# Editing a nanobody against UDP-N-acetylglucosamine kinase

The target is UDP-N-acetylglucosamine kinase from the Parcubacteria group.

Target sequence: MKTFILVMDGMSGAGKTTVTKLLLDKLPRTAHIGMDRIKKFISDFERGTIDNAIAREVTAVMARKYLDLGLSIIVDQPFKADDEVTAYNRMALDCAVPCYKFQLYADPDIALQRVIERTKANHGDLTEERAKRNISLFKPRADLGFEMIDTTDLKPEMAAKKILEKISHE

Starting nanobody, numbered sequentially along the chain: EVQLVESGGGLVQAGESLRLSCAASGSTSLFIRMGWYRQPPGKQREGVAAITLIGVIDYAESVKGRFAISKANAKNTVYLQMNSLRPEDTAVYYCKVRQLLLEYWGQGTQVTVSS

In silico complex, binder last:
């Protein structure tokens, strides 16, 4: 299988985490990275433009290093700015690998119900208010080359299958 | 796409001051490093001053104490305050920013210091 970059973005509650785990179970030699994981490595991380920028920068360094070592990557994070997409497209060109981009989304009410149910099941502390805000901030970016996957009525296994079929066609 | 717009250059007398601006557009994220470089007539481009994302500042020895770099994160803008200008400060001044493993350069602004 050819080395690749896979960018995974999506609405909170659209099943991104589950789909990503299913992909990783099927994809050999693939690193799962993203800014949310990097934030946990900073002892006094503070939400805001500076620390978010730090996390994005470290993620990009990790992405390039994994590619240089011959691993594929799944970059699992929000892609809000055009320059972030530009950076990963350029990285793909420099490393001579394809860059696949997907956004998962769902009906906002269904997405909210999924977030609430998951939080209760995992004894999480994400408030309904924060979940609603996160869902409302999602912006579809087909204009930046993201393939959109509606998960309202689509099981995670089928979403993963669609993504795997795209990657396999190379 | 990130675009850099430089301003504030011009012709001044030795001992006077100028303030350069470089505004970055096309990004909602901050830059890991923003800085100024200059190319004097007939010479190679050289670093002048830089400021990192977290505010660490570095100056070329020839400008320490005379030049001051600063930034306004809300505007994605970096500034160079140039005081006590000398004829040897005459150069084209370039803004450079770095983000997500990419570097971007401005088109340059001329600074001319006459004796």
């Amino acid at each position: 299988m050819k080395t690749f970059i896979l960018v995974m973005d999506g609405m909170s509650g659209a099943g991104k985490t589950t789909v990503t785990k299913l992909l990783l179970d099927k994809l050999p030699r693939t690193a799962h990275i993203g800014m949310d994981r990097i934030k946990k490595f900073i002892s006094d991380f503070e939400r805001g433009t500076i620390d978010n920028a730090i996390a994005r920068e470290v993620t990009a360094v990790m992405a390039r290093k994994y590619l240089d070592l011959g691993l594929s990557i799944i970059v699992d994070q929000p892609f809000k700015a055009d320059d972030e997409v530009t950076a990963y497209n350029r990285m793909a060109l420099d490393c001579a690998v394809p860059c696949y981009k997907f956004q998962l989304y769902a009906d906002p009410d269904i997405a909210l119900q999924r977030v609430i149910e998951r939080t209760k099941a995992n004894h999480g502390d994400l408030t309904e208010e924060r979940a609603k805000r996160n869902i409302s901030l999602f912006k579809p970016r087909a204009d930046l080359g993201f393939e959109m996957i509606d998960t309202t009525d689509l099981k995670p296994e089928m979403a993963a299958k669609k993504i795997l079929e795209k990657i396999s066609h190379e | 796409e990130v675009q850099l717009v430089e301003s504030g250059g011009g012709l001044v007398q030795a001992g006077e001051s100028l303030r350069l601006s470089c505004a970055a557009s096309g990004s909602t994220s901050l830059f890991i490093r923003m800085g100024w470089y200059r190319q004097p007539p007939g010479k190679q481009r050289e670093g002048v001053a830089a400021i990192t994302l977290i505010g660490v500042i570095d100056y070329a020895e020839s400008v320490k104490g005379r030049f001051a770099i600063s930034k306004a994160n809300a505007k994605n803008t970096v500034y160079l305050q140039m005081n006590s200008l000398r004829p040897e400060d005459t150069a084209v001044y370039y803004c450079k920013v770095r983000q997500l493993l990419l570097e971007y350069w401005g088109q340059g602004t001329q600074v001319t210091v006459s004796s």

Every structure and outcome here is a computer prediction, and none is an experimental measurement.

## CDR1 and CDR3 against the target's helices

Round 1 makes the edit I32A in CDR1, and the design ranks better than the starting nanobody. Ile32 lies against the target's Glu57, and the much smaller Ala32 keeps that contact. The binder's Leu100 also gains a contact with the target's Ala60. One reading is that a methyl group is enough beside the charged glutamate, and that removing bulk lets CDR3 settle against the helix. I32A is carried forward in the running best.

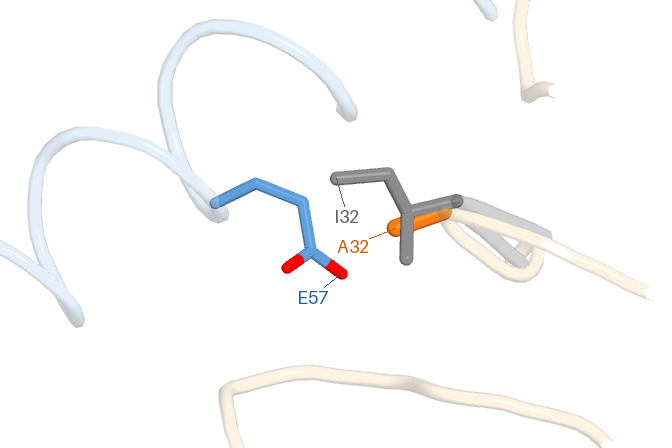
I32A beside the target's Glu57, with the old side chain in gray, the new one in orange and target residues in blue. Throughout, dashed lines are the polar contacts of just the one model drawn; the text follows the consensus of the predictions, so the two can differ.

Round 2 tries Q99R+L101I+L102Y in CDR3, which ranks better than the running best. Gln99 offers a hydrogen bond to the target's Asp83, whereas the positively charged Arg99 forms salt bridges with both Asp83 and Glu57. Ile101 keeps the leucine's contacts with target residues Ala60, Val61 and Arg64 and adds Met91. Tyr102 covers the target's Ala87 and Arg90 as the leucine does, but its hydroxyl also allows hydrogen bonds to Asp94 and the backbone of Met91. Each edit adds something plausible, so the credit cannot be divided. All three are carried forward.

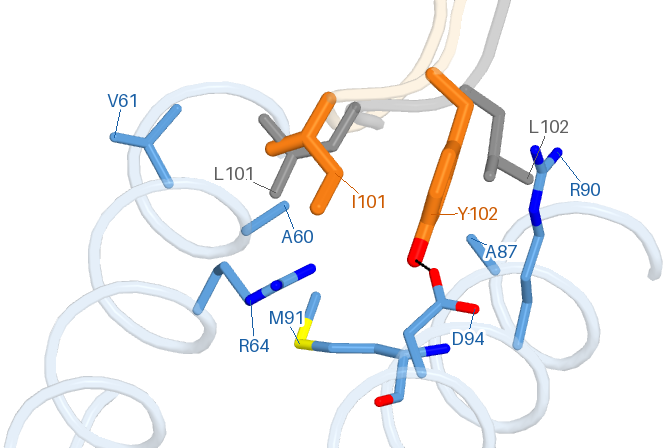
L101I and L102Y among target residues Ala60, Val61, Arg64, Ala87, Arg90, Met91 and Asp94.

In round 3, R98H+I101L+Y102K ranks far worse. Binder position 98 only grazes the target's Glu57, whether arginine or histidine. Leu101 gives up the contact with Met91, and Lys102 loses Ala87 and the tyrosine's hydrogen bonds while placing a positive charge near the target's Arg90. The rest of the loop adjusts: Arg99 trades its salt bridge with Glu57 for one with Glu84, and Leu100 leaves Ala60 and gains a backbone hydrogen bond to Arg90. Repulsion and lost contacts could both contribute, and the running best stands.

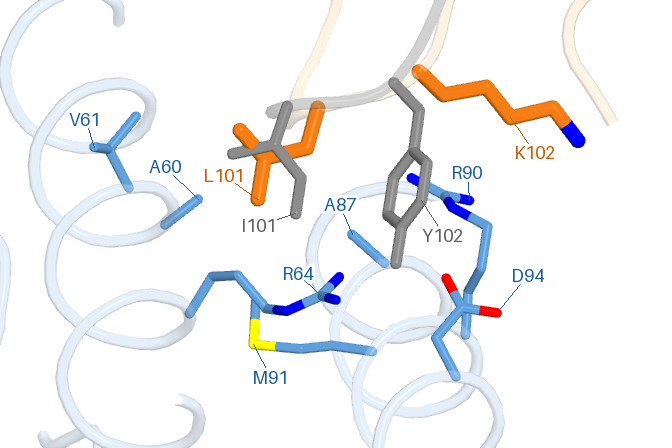
I101L and Y102K with the target's Ala60, Val61, Arg64, Ala87, Arg90, Met91 and Asp94.

## Contacts across the three loops

Round 4 pairs S27G+L53Y, and the result ranks far worse. In CDR1, Ser27 hydrogen bonds to the target's Asp83, but glycine has no hydroxyl and makes no lasting contact. In CDR2, Leu53 rests on the target's Ala53 and Ile54. Tyr53 keeps both, adds hydrogen bonds to their backbone and reaches Ile50, while the binder's own Ile54 loses touch with the target. The tyrosine's extra contacts evidently do not ensure a better design, though either edit could be responsible. Neither is kept.

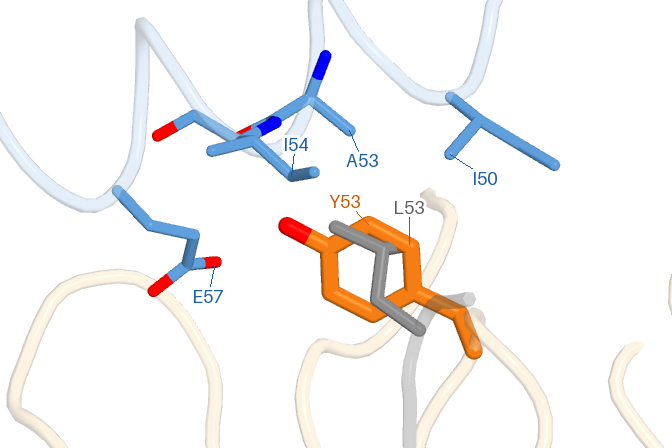
L53Y next to target residues Ile50, Ala53, Ile54 and Glu57.

R33I+R99V+I101L, in round 5, ranks far worse than the running best. Binder position 33 in CDR1 has no persistent target contact before or after. Val99 still touches the target's Asp83 but cannot form the arginine's salt bridges, and Leu101 again falls short of Met91. The binder also loses the hydrogen bond from Ser27 and the contact made by its Ile54. Putting a hydrocarbon side chain beside an acidic residue is a likely cost, but it is not tested alone here. The edits are dropped.

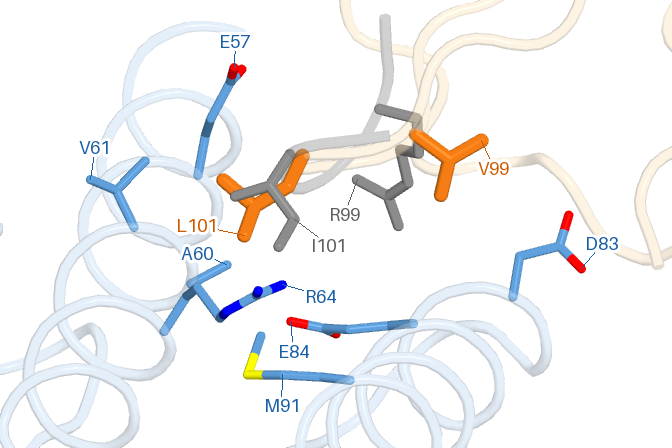
I101L and R99V, shown with the target's Glu57, Ala60, Val61, Arg64, Asp83, Glu84 and Met91.

Round 6 introduces A32N+R99N and ranks far worse. In the running best, both binder residues meet the target's Glu57, and Arg99 also pairs with Asp83. With the two asparagines, the prediction no longer places the nanobody reliably, so there are no new contacts to interpret. Added bulk at position 32 and lost charge at position 99 are both possible causes. Ala32 and Arg99 stay.

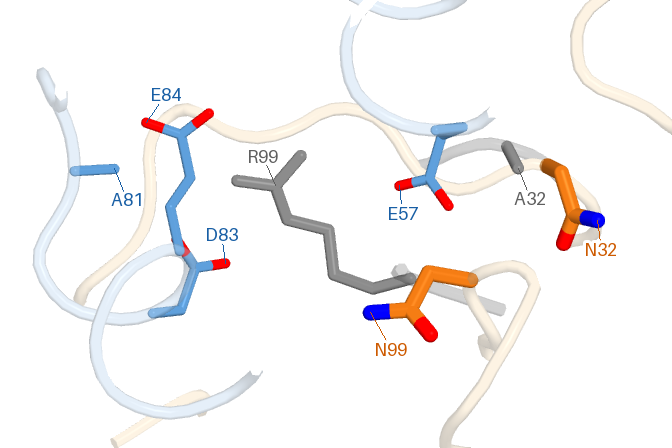
R99N and A32N, with target residues Glu57, Ala81, Asp83 and Glu84.

With S27N+A32G in round 7, the design ranks worse. Ser27's hydrogen bond to the target's Asp83 disappears, and Asn27 instead lies against Asp82, with a hydrogen bond between their backbones. The binder's Thr28 and Arg99 now nestle against Asp83, and its Ile54 loses contact. Gly32, lacking alanine's methyl group, only brushes Glu57. Glycine may take the trimming of round 1 too far, but the change at position 27 could equally explain the result. The pair is set aside.

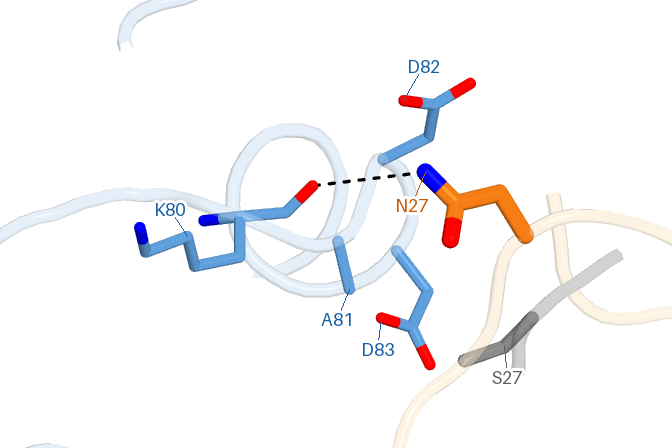
S27N alongside the target's Lys80, Ala81, Asp82 and Asp83.

## The CDR3 loop and nearby CDR1

Round 8 tests I101E alone, and it ranks far worse. The binder's Ile101 sits among the target's Ala60, Val61, Arg64 and Met91, while Glu101 retains only Ala60 and Val61. A glutamate might be expected to pair with Arg64, but no such salt bridge appears. The likely explanation is that this spot is mostly nonpolar, so a carboxylate gives up water without finding a partner. Ile101 remains in place.

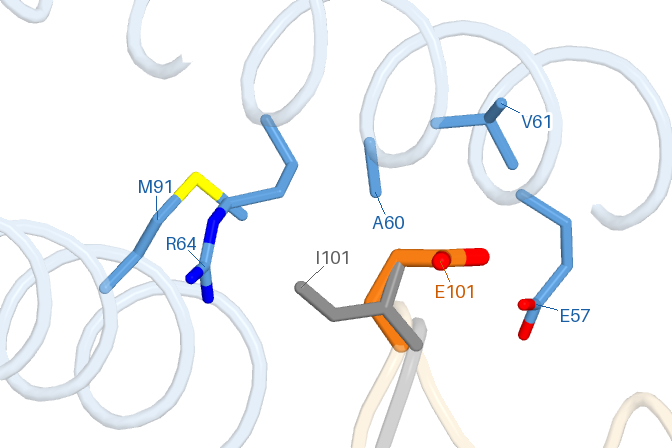
I101E among target residues Glu57, Ala60, Val61, Arg64 and Met91.

Round 9 combines S29G+R98E, which ranks better. Ser29 in CDR1 lightly touches the target's Ala81 and Asp83, and Gly29 keeps only the faint contact with Ala81. Glu98, like the arginine it replaces, just skims Glu57. Arg99 lies more closely against Asp83 and keeps that salt bridge, but loses the one with Glu57. These contacts do not explain the gain, although they show that a design can improve without the bridge to Glu57. Both edits join the running best.

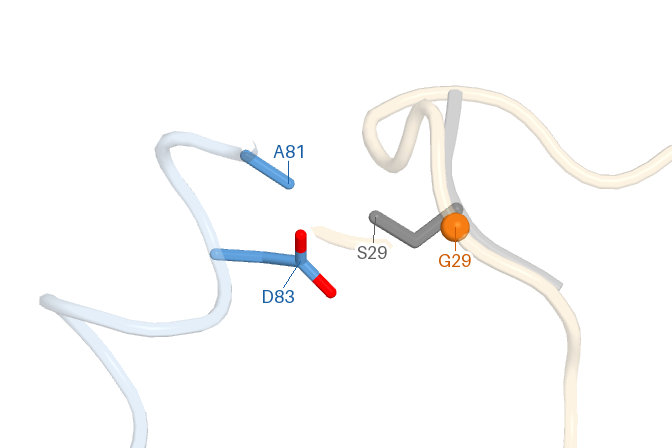
S29G near the target's Ala81 and Asp83.

## CDR2 and CDR1 side chains

In round 10, I54G in CDR2 ranks about the same as the running best. The binder's Ile54 leans on the target's Ile54, and glycine removes that nonpolar contact. It therefore seems to contribute little, which makes its loss an unlikely main cause of the results in rounds 4, 5 and 7. The running best keeps its isoleucine.

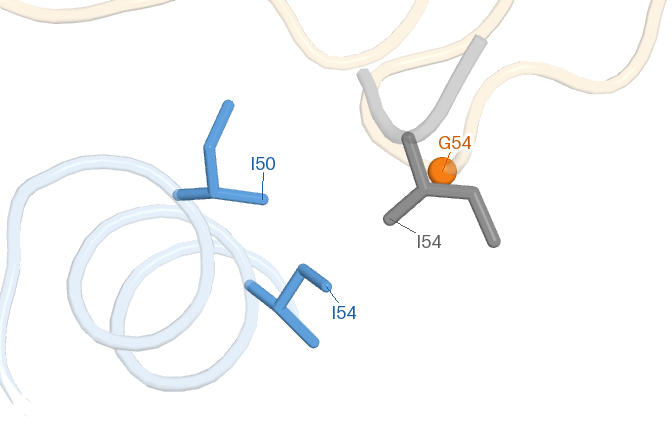
The binder's I54G edit, opposite the target's Ile50 and Ile54.

T28D, the edit of round 11, leaves the ranking essentially unchanged. Thr28 in CDR1 has only glancing contact with the target's Ala81 and Asp83. Asp28 sits more firmly against Ala81 but brings its negative charge close to Asp82. The two effects may offset each other, or this position may simply matter little. The edit is not adopted.

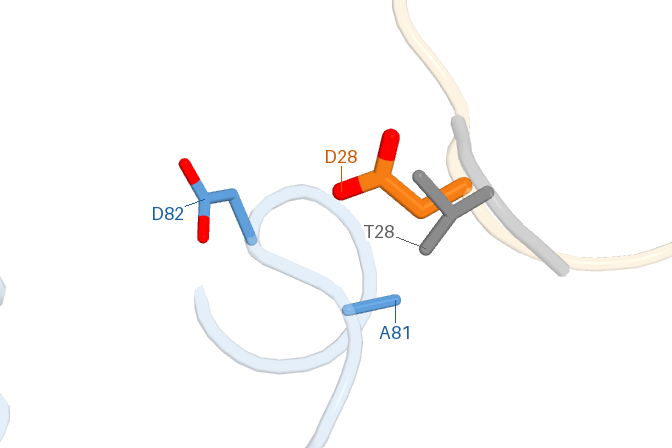
T28D beside target residues Ala81 and Asp82.

## CDR3 between Glu57 and Asp94

Round 12 restores two starting residues with R99Q+Y102L, and the design ranks worse. Gln99 still touches the target's Asp83, but without a salt bridge. Leu102 keeps Ala87 and Arg90 but cannot make the tyrosine's hydrogen bonds to Met91 and Asp94. A new backbone hydrogen bond from the binder's Gly29 to Asp83 does not make up the difference. Because Ile101 is unchanged, this supports the value of Arg99 and Tyr102 as a pair, without separating them. Both are retained.

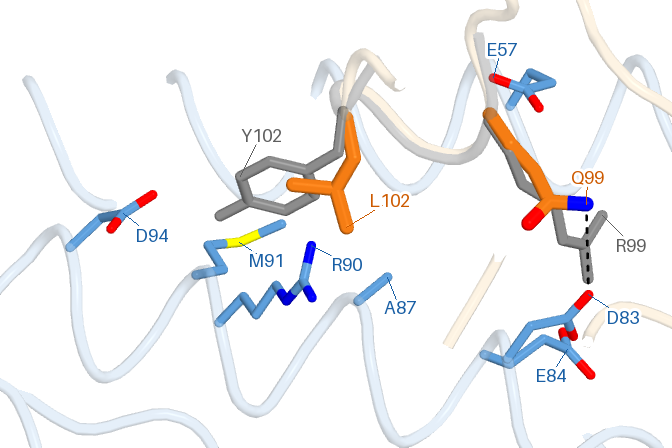
Y102L and R99Q with the target's Glu57, Asp83, Glu84, Ala87, Arg90, Met91 and Asp94.

Round 13, G29S+L100W+Y102D, ranks far worse. Ser29 regains its slight contact with the target's Asp83. Leu100 fits among the target's Arg56, Glu57, Ala60, Glu84 and Ala87, with a backbone hydrogen bond to Glu57. Trp100 keeps most of this, exchanging Arg56 for Asp83. Asp102 forms a salt bridge with Arg90 but gives up the tyrosine's other contacts. Meanwhile the unedited Ile101 comes away from Ala60, Val61 and Arg64, which suggests that the loop is displaced, perhaps by the bulky tryptophan. None of these edits is kept.

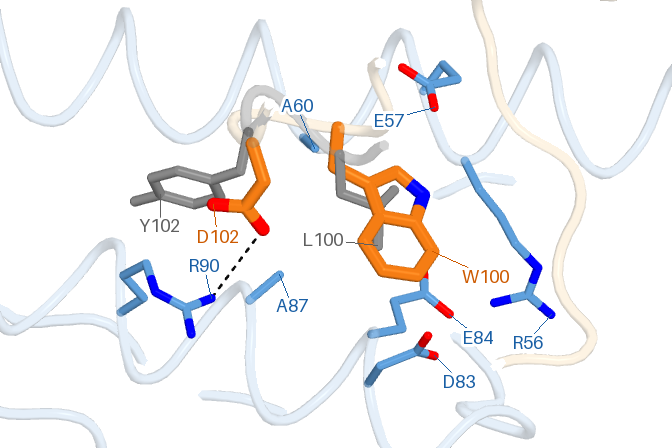
L100W and Y102D among target residues Arg56, Glu57, Ala60, Asp83, Glu84, Ala87 and Arg90.

For round 14 the edits are L53F+L100D, and the design ranks far worse. The binder's Leu53 normally meets the target's Ala53 and Ile54, and Leu100 spans the helices carrying Glu57 and Glu84. After the edits, the predicted arrangement is too uncertain to assign contacts. An aspartate between those glutamates would plausibly be repelled and would supply less nonpolar surface, though the larger ring at position 53 may share the blame. Both leucines stay.

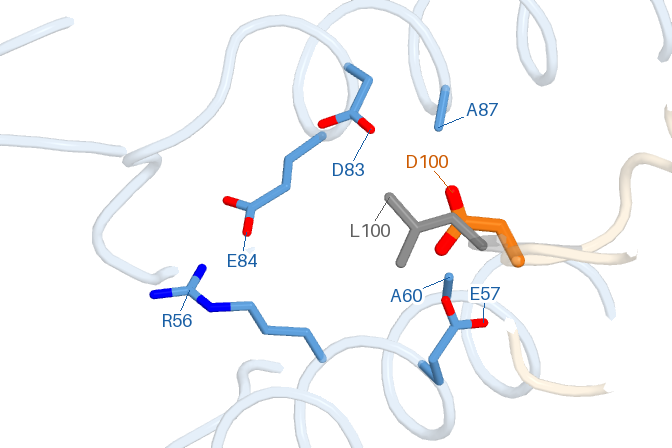
L100D, shown with the target's Arg56, Glu57, Ala60, Asp83, Glu84 and Ala87.

Round 15 reverses a single charge with R99E, and it ranks far worse. Glu99 still lies against the target's Asp83, but the salt bridge gives way to two negative charges side by side. With no other edit present, this is the clearest sign that charge matters at binder position 99. It also fits the poorer ranking of the combinations that replace Arg99 with valine, asparagine or glutamine. The arginine is kept.

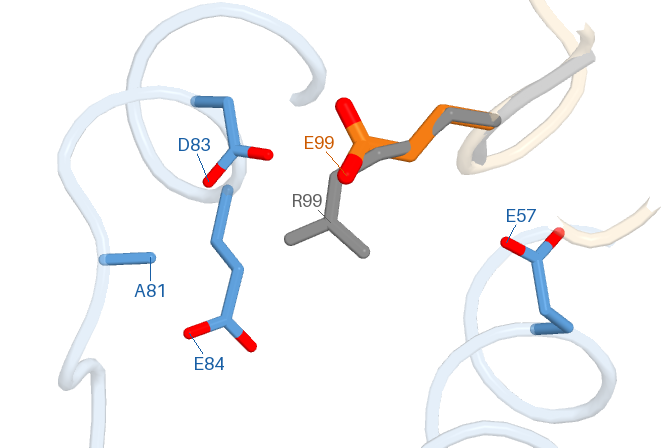
R99E near target residues Glu57, Ala81, Asp83 and Glu84.

## The whole interface

The best design overall comes from round 9 and carries S29G+I32A+R98E+Q99R+L101I+L102Y. It ranks far better than the starting nanobody, and its interface is predicted with confidence.

Final sequence: EVQLVESGGGLVQAGESLRLSCAASGSTGLFARMGWYRQPPGKQREGVAAITLIGVIDYAESVKGRFAISKANAKNTVYLQMNSLRPEDTAVYYCKVERLIYEYWGQGTQVTVSS

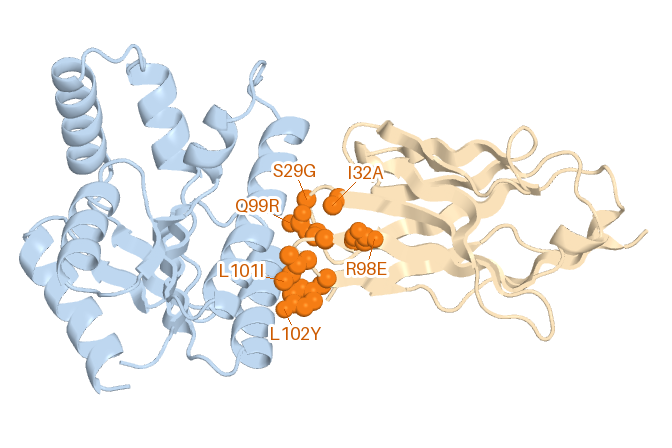
The whole final complex, with the target in pale blue, the binder in pale orange and the side chains that differ from the start as orange spheres.

The predictions favor an interface carried by binder positions 99 to 102 in CDR3. Position 99 suits a positive side chain that pairs with the target's Asp83. Position 100 suits a medium nonpolar residue such as leucine, lying between the helices. At 101, isoleucine fits the patch formed by the target's Ala60, Val61, Arg64 and Met91. At 102, tyrosine covers Ala87 and Arg90 while hydrogen bonding to Asp94 and the Met91 backbone.

Around this core, the favored design has a small alanine at 32 against the target's Glu57, a serine at 27 bonded to Asp83, and leucines at 30 and 53 on the helical stretch from Thr49 to Ile54. The binder's Leu30 is never varied. Positions 28 and 54 tolerate the edits tried, and the gain from Gly29 with Glu98 remains unexplained.

The predictions argue most clearly against a negative charge at 99 or 101. On the weaker evidence of combined edits, they also disfavor tryptophan or aspartate at 100, a charged residue at 102, an aromatic ring at 53, and replacing Ser27 or Ala32 with glycine or asparagine.